# A minibinder against the strands and flanking helix of an ABC transporter

A methionine on a target strand lay at the heart of this site, surrounded by phenylalanine, leucine and isoleucine side chains from the binder. The target was an amino acid ABC transporter protein from Pseudomonadota, and its partner was a 75-residue minibinder.

Target sequence: MNGENVGYEPLGGEKRRRLSDKENRQALRDVCMVFQQFNLWPHMTVLDNVATPLRRVKKVSREAAYSEAKTQLARVGLADKADSWPAMLSGGQQQRVAIARALTMKPAIMLFDEPTSALDPELVGEVLKVIRNLADDGMTMMIVTHEMGFAAKVSDRVLFLADGCIEEQGAPAQLFHQPKSPRLQYFLSSWSERQSGARLPERALKESA

Starting binder: MSRVRFRLRAPKRDEENEEEERRGLAEALRRFILYALRKYPGFRVVAVDVEPFDDPDHPDHWAFRVTIDLEPDPR

Predicted complex (target, then binder):
Amino acid sequence: MNGENVGYEPLGGEKRRRLSDKENRQALRDVCMVFQQFNLWPHMTVLDNVATPLRRVKKVSREAAYSEAKTQLARVGLADKADSWPAMLSGGQQQRVAIARALTMKPAIMLFDEPTSALDPELVGEVLKVIRNLADDGMTMMIVTHEMGFAAKVSDRVLFLADGCIEEQGAPAQLFHQPKSPRLQYFLSSWSERQSGARLPERALKESA
Amino acid sequence: MSRVRFRLRAPKRDEENEEEERRGLAEALRRFILYALRKYPGFRVVAVDVEPFDDPDHPDHWAFRVTIDLEPDPR
């Protein structure tokens, strides 16, 4: 199910200064975004989905692009799905394909917008493991999510935002085991009582140090 | 108004376009933060600033200081 109900203006342009064409191309190569909706091209195989940015943006040969795409698919645990179509995959598998596609660009920073919100709870672990492995490899990431369990398991630092304010920030162990804010204490007690599938009240902004 | 501040590092990838790489990363971070946070109710993002600085402990990385100004949005 689509997890978003509002058309936010993408990159809505509080730009103080327009980027040059060179700067725009550089931003596209240095930063990759992974969204709640997987945005795979349904008419392409998994392998084609992962290889296409290398072909179109980096102008890599077909053979080299496919070799790199297979490498990234193996990294996300989907080497055996290269010839599959997106419709044949679970949501967790589709998200891992989207991550593999982003990784082919060898980004300096990966940005995740609600990467697990469209997934059934049993599939979240697949994506969590991939993202955690990227973090262990030193990938700089920023993750926006309302799923606190996911945030606790993949981040070095969490920012908890509620009611238009920062309530608390710090390492996950501190925030989830020793919450200082009464608002966070209340949220965590409610989330724990509901177990899996609990709705988070606000976003948690994450970063890699 | 609430102010969130944190730091972020990204590996330097290159070489002949360092200043453009740094500016591009900072702008991409700013845009993402504005995009990702604006879709949530309960607050309004007033400003996002991404300021590069030199971190002597990590000379092979770009370092950015991120500041986000928020205010409640009762709508």

The binder's first strand and helix covered that methionine, M142, and the target's nearby I109, L111 and V144. The early turns of the binder helix faced a more polar target helix bearing K22, E23, Q26 and D30.

Every structure and outcome here was computed, and none was checked by experiment. Each trial was built on and compared with the reference, the best design up to that point. Substitutions always refer to the binder.

## The polar helix and the edges of the site

Trial 1 made the substitution E21R, where the glutamate had sat close to the like charge of target D30. Predicted affinity was higher, and the variant became the reference. The arginine formed a salt bridge with D30 and packed against target Q26. Turning repulsion into attraction probably outweighed the cost of approaching the target's R29.

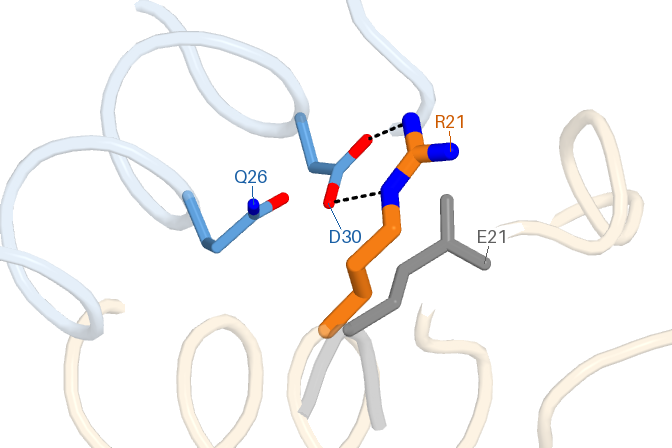
E21R beside target Q26 and D30, with the old side chain gray, the new one orange and target residues blue. Only one of the repeated predictions is pictured each time, with dashes for its possible hydrogen bonds; the text follows the consensus of the predictions, so the two can differ.

Trial 2 combined S2T/R38K. The serine had hydrogen-bonded to the backbone of target G164 and rested on C165, while the arginine grazed target E9, P10 and L11. By the model, this variant was far less likely to bind. The threonine met target I166, the lysine had no stable partner, and the binder shifted, losing the backbone hydrogen bond from its R9 to target T140. A disturbed first strand may explain the loss, though neither substitution was tested alone.

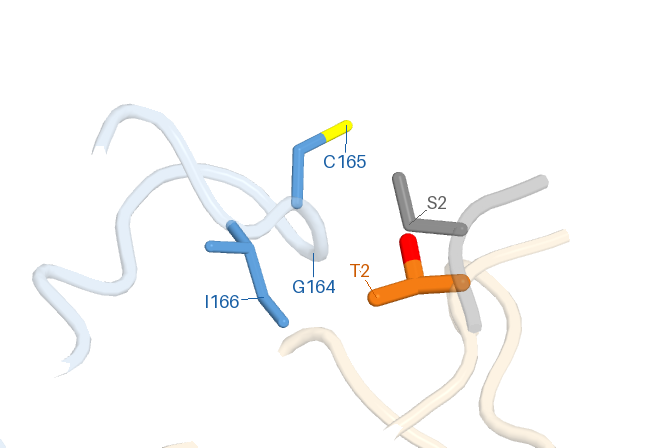
S2T near target G164, C165 and I166, with the old binder laid onto the new pose.

In trial 3, R21K/A36S changed the arginine paired with target D30 and an alanine lying against target V144. Predicted affinity was lower. The lysine still touched target Q26 but made no salt bridge, suggesting that a positive charge needed the right reach and geometry here. The serine stayed on V144, where its hydroxyl may have added a penalty.

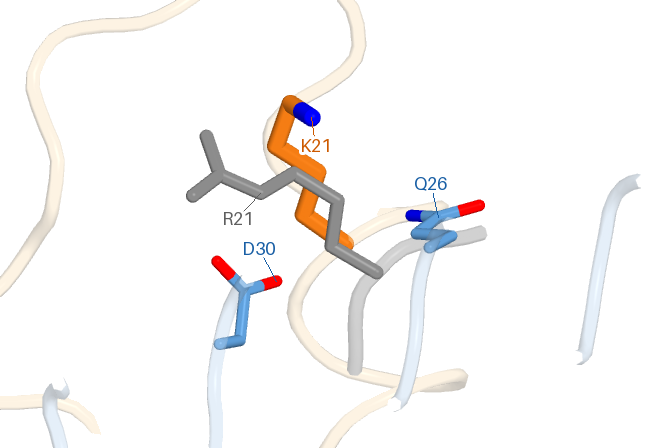
R21K with target Q26 and D30.

## The hydrophobic strands and the binder's sheet

Trial 4, L29W/E71S, replaced a leucine seated on target I109 and L111 and a glutamate that only brushed target G164. Predicted affinity fell sharply. The tryptophan reached target I109, T140 and M142, while binder F6 lost M142 and binder A10 lost target A108 and I109. The bulky ring plausibly crowded out its neighbors, although a contribution from E71S could not be excluded.

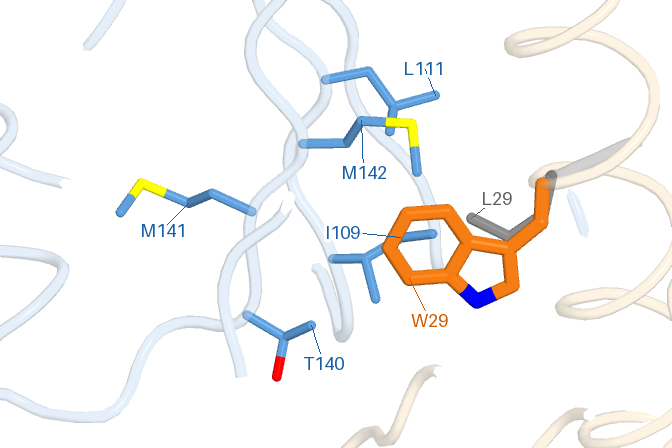
L29W among target I109, L111, T140, M141 and M142.

Trial 5 placed A47D in the binder's second strand, where the alanine had no lasting contact with the target. The model found binding about as likely as before, and the reference stood. The aspartate also found no partner, consistent with a position outside the interface.

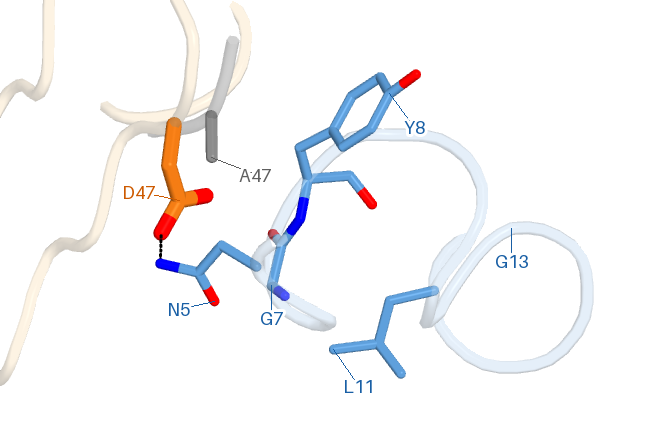
A47D with target N5, G7, Y8, L11 and G13.

Trial 6 introduced R7E/V66I at strand positions that had likewise made no consistent target contact. Predicted affinity rose, and both substitutions joined E21R in the reference. The glutamate remained free, and the isoleucine just reached target M142. In a shifted pose, binder L8 and A10 settled on target T140, although L8 left M142. The benefit may have been indirect, and the contacts did not reveal which substitution supplied it.

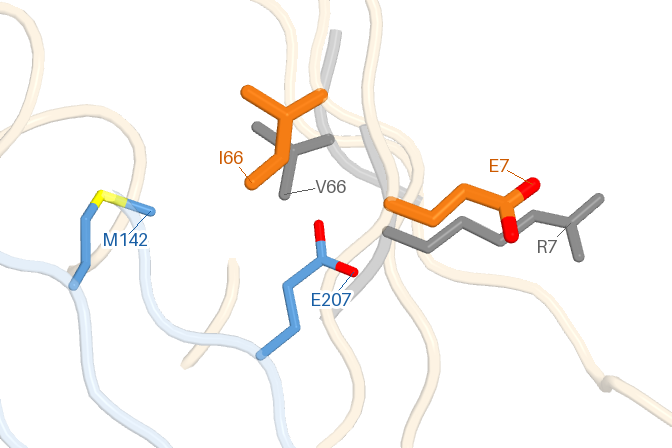
R7E/V66I with target M142 and E207.

In trial 7, R5E/L37D altered an arginine that skimmed target Q169 and a leucine packed against target L161. The variant was much less likely to bind, by the model. The glutamate made a backbone hydrogen bond to target R157, but the aspartate lost hold of the target and the binder moved. Putting a carboxylate in place of a leucine-to-leucine contact was the likelier cause, since a charge is costly to remove from water, but the pair was not separated.

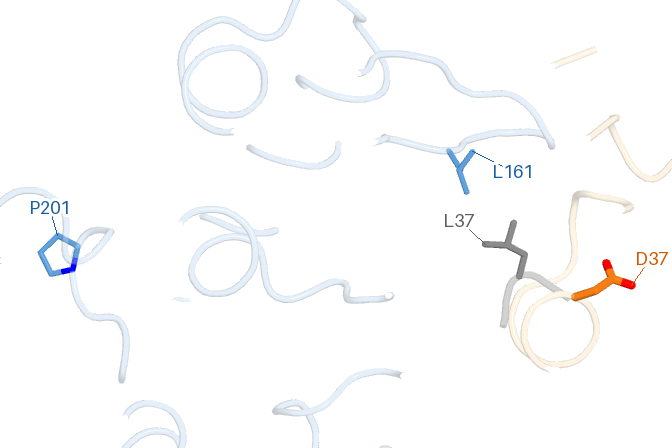
L37D near target L161 and P201.

Trial 8 tested F32Y alone. The phenylalanine had nestled among target M33, L111, F112, D113, M142 and V144. Predicted affinity was lower with tyrosine. The ring kept most of those neighbors and gained hydrogen bonds to the target backbone at F112, M142 and V144, with a change of pose. Those bonds apparently did not repay the cost of fitting and burying a hydroxyl in a largely nonpolar pocket.

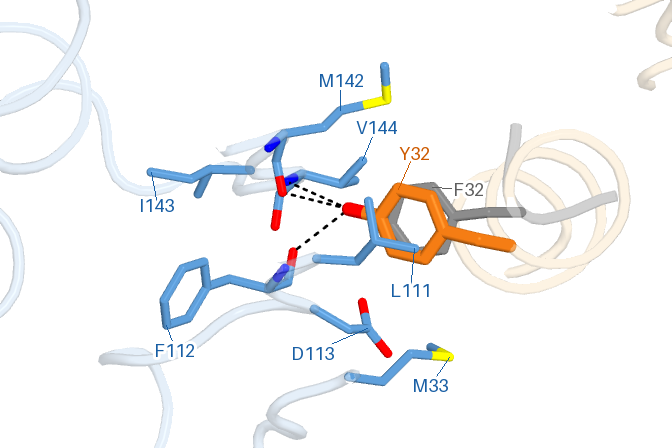
F32Y among target M33, L111, F112, D113, M142 and V144.

Trial 9 repeated A47D on the reference that now included R7E/V66I, where the alanine still lacked a target partner. Predicted affinity was essentially unchanged, and the substitution was not kept. The aspartate again made no stable contact. As the pose shifted, binder R13 lost its salt bridge to target D30 and binder E20 gained one to target K22, changes that may have offset each other.

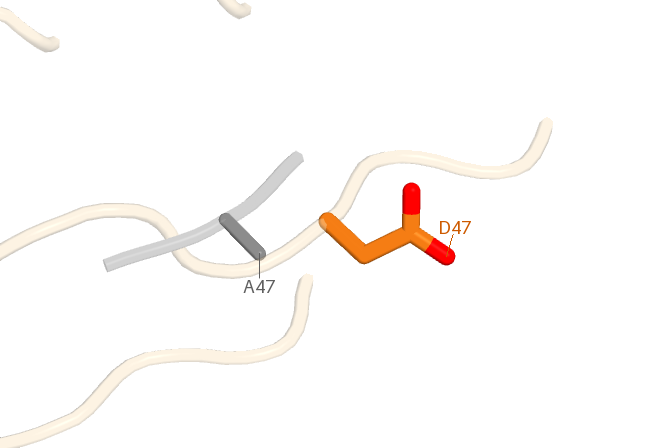
A47D, with no target residue close enough to be drawn.

## The charged rim and the first strand

Trial 10 made E7D/E20R. Binder E7 had no regular partner, whereas binder E20 lay near the like charge of target E23. By the model, the variant was about as likely to bind as the reference, which stayed in place. The aspartate only grazed target R157, and the arginine only grazed E23. Unlike the charge reversal at position 21, this one produced no salt bridge, perhaps explaining its lack of effect.

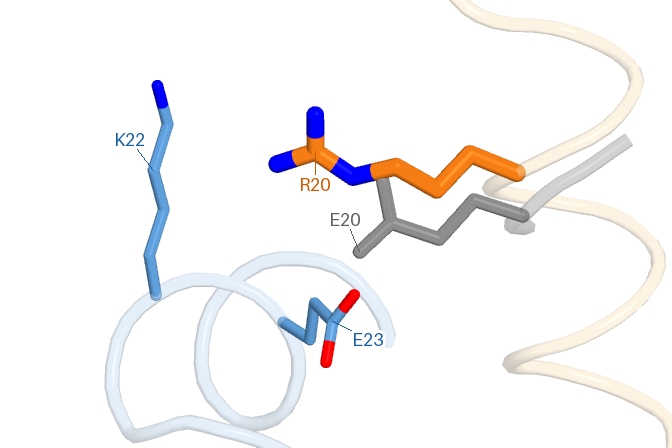
E20R beside target K22 and E23.

Trial 11, E19R/G24V, changed a helix glutamate with no settled target contact and a glycine lightly touching target A27. Predicted affinity was far lower. The binder could not be placed with confidence, so there were no reliable new contacts to interpret. A branched valine might have obstructed the close approach of the helices, but the charge reversal could also have mattered.

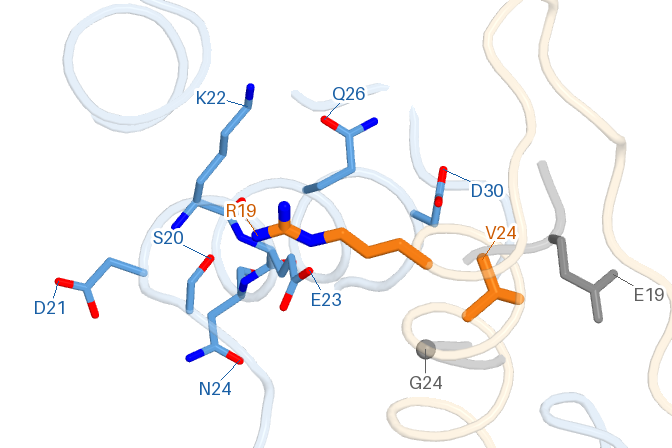
E19R/G24V laid onto the earlier design's pose, near target K22, E23, Q26 and D30.

In trial 12, P11R/D49E replaced a proline in glancing contact with target A108, T140 and S208, along with an aspartate that had no steady partner. Predicted affinity hardly moved, and neither substitution was retained. The arginine merely brushed A108 and the glutamate stayed free, suggesting that both positions were peripheral.

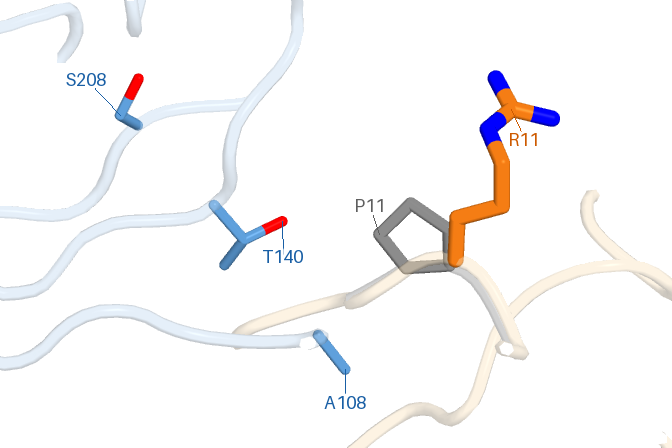
P11R with target A108, T140 and S208.

## Along the binder helix

Trial 13 made I33L, exchanging an isoleucine on target M142 for its isomer. The modelled likelihood of binding stayed about level, leaving the reference as it was. Leucine packed against the same methionine despite a shift in pose, so either branching pattern seemed acceptable.

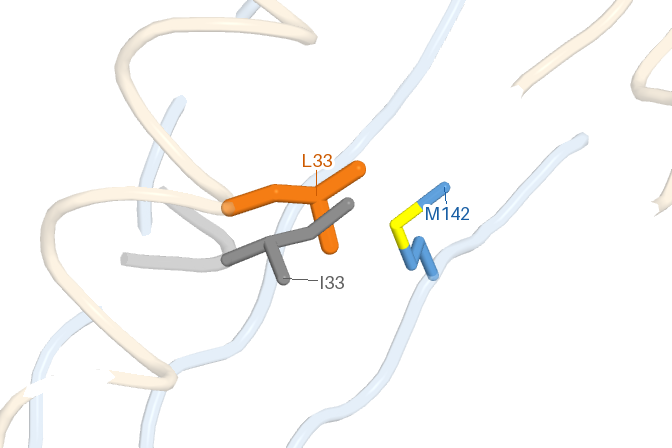
I33L against target M142.

Trial 14 combined R9K/G24N. The arginine had made backbone hydrogen bonds to target T140 and S208, and the glycine had just reached target A27. There was no appreciable change in predicted affinity, and the pair was set aside. The lysine preserved the bond to T140, as expected for a main-chain interaction, while the asparagine hydrogen-bonded to target Q26. Position 24 could evidently hold more than glycine, so added size alone was an unlikely explanation for trial 11.

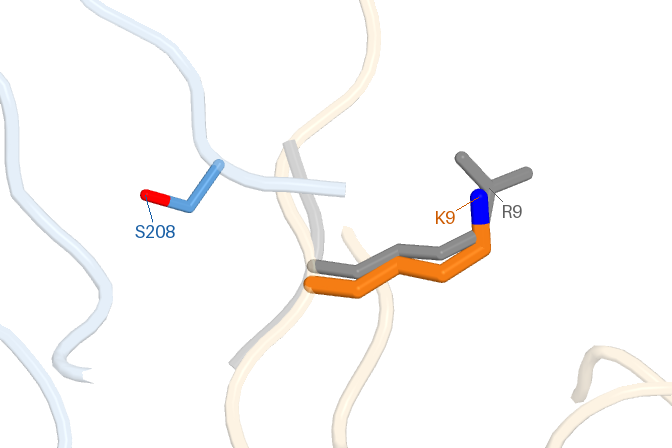
R9K near target S208.

Trial 15, I33Q/Y40M, changed the isoleucine on target M142 and a tyrosine just past the binder helix. That tyrosine had hydrogen-bonded to target E114 and packed against E114, V144, L200 and P201. The model rated the variant far less likely to bind. The glutamine kept only a faint contact with M142, and the new methionine with V144, while the bond to E114 vanished. Both losses probably mattered, though their shares could not be assigned.

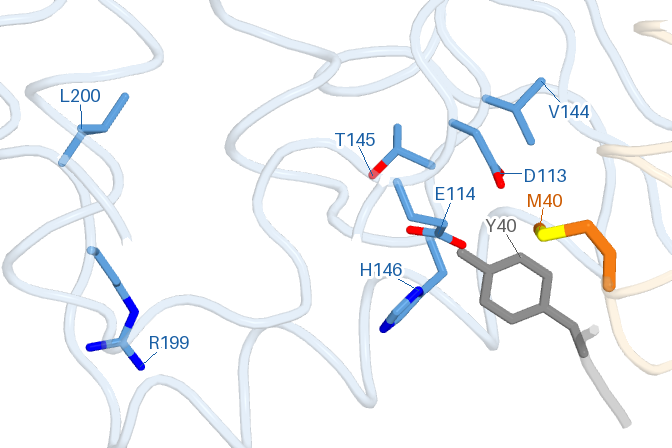
Y40M with target D113, E114, V144 and L200.

Trial 16 tested I33L/V48H, again replacing the isoleucine on target M142, together with a second-strand valine that had no persistent target contact. Predicted affinity dropped. The leucine held M142, and the histidine met target P10 in a shifted pose. Because I33L alone had been neutral, V48H was the probable cause. The added contact did not explain the loss, although histidine may have suited the binder's sheet less well than valine.

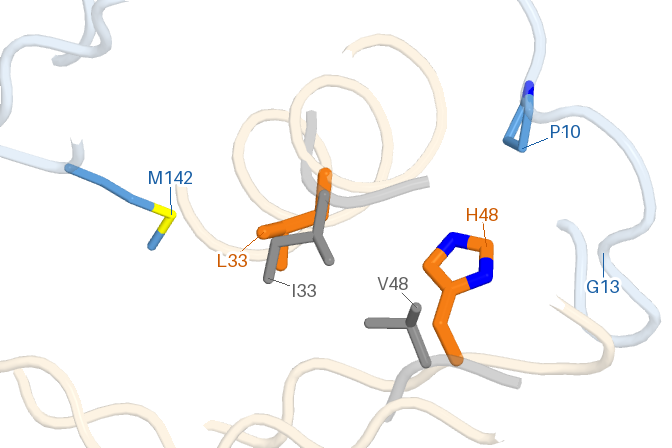
I33L/V48H with target P10, G13 and M142.

In trial 17, Y35F removed the hydroxyl from a binder tyrosine that leaned on the target's F35. Predicted affinity remained about the same, and the reference kept its tyrosine. The new phenylalanine met the same partner, implying that the ring supplied most of the interaction.

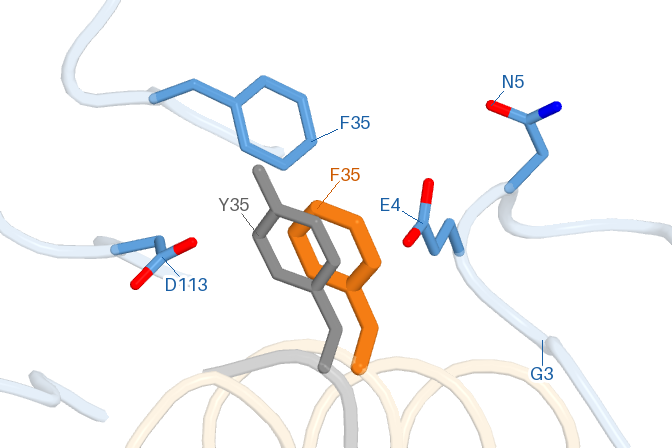
Binder Y35F with target G3, E4, N5, F35 and D113.

Trial 18 made L25I/A47D. The leucine had lain against target D30, V31 and I109, and the alanine still had no stable contact. The variant was more likely to bind, by the model, and became the reference. The isoleucine kept D30 and V31 but left I109, which binder L8 now touched. Binder R13 traded its salt bridge with D30 for a hydrogen bond to the backbone of target P107, and the new aspartate remained free. Since A47D alone had been neutral, repacking around the isoleucine was the likelier source of the gain, though a joint effect remained possible.

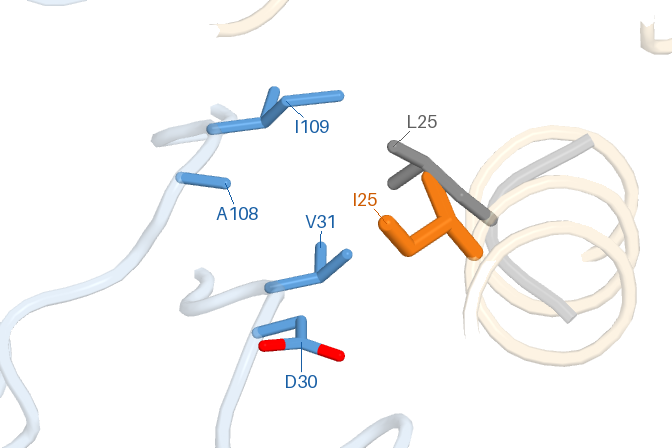
L25I among target D30, V31, A108 and I109.

## The assembled interface

The best design was that of trial 18, carrying R7E/E21R/L25I/A47D/V66I. Its predicted affinity was far higher than that of the start, and its interface was modelled with confidence.

Final binder: MSRVRFELRAPKRDEENEEERRRGIAEALRRFILYALRKYPGFRVVDVDVEPFDDPDHPDHWAFRITIDLEPDPR

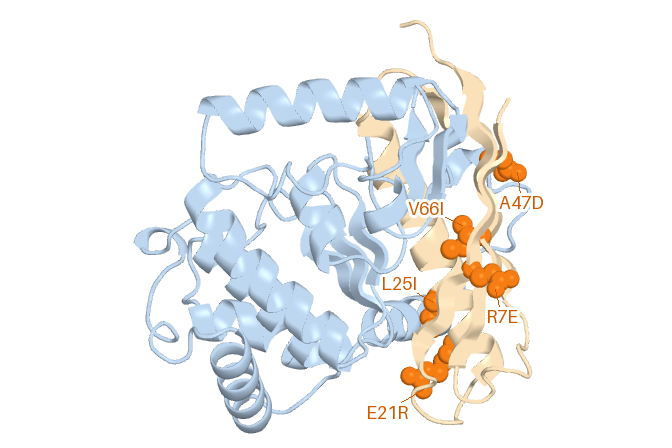
The whole final complex, with the target pale blue, the binder pale orange and the side chains that differ from the start as orange spheres.

The predictions favored a closely fitted nonpolar face over the target's strands. At its center, binder position 32 preferred phenylalanine to tyrosine. Around it lay aliphatic binder residues: I25 on target V31, L29 on target I109 and L111, isoleucine or leucine at 33 on target M142, and L37 on target L161. The binder's first strand extended this surface through F6, L8 and A10, with a backbone hydrogen bond from position 9 to target T140.

At the rim, the favored designs had arginine at 21 paired with target D30, lysine at 39 paired with target D113, tyrosine at 40 bonded to target E114, and an aromatic ring at 35. The predictions argued against an acid at 21 and a hydroxyl on the ring at 32. Less certainly, because these came in paired substitutions, they also disfavored tryptophan at 29, polar or charged residues at 33 and 37, loss of the tyrosine at 40, valine at 24 and histidine at 48, as well as the combinations S2T/R38K and R21K/A36S.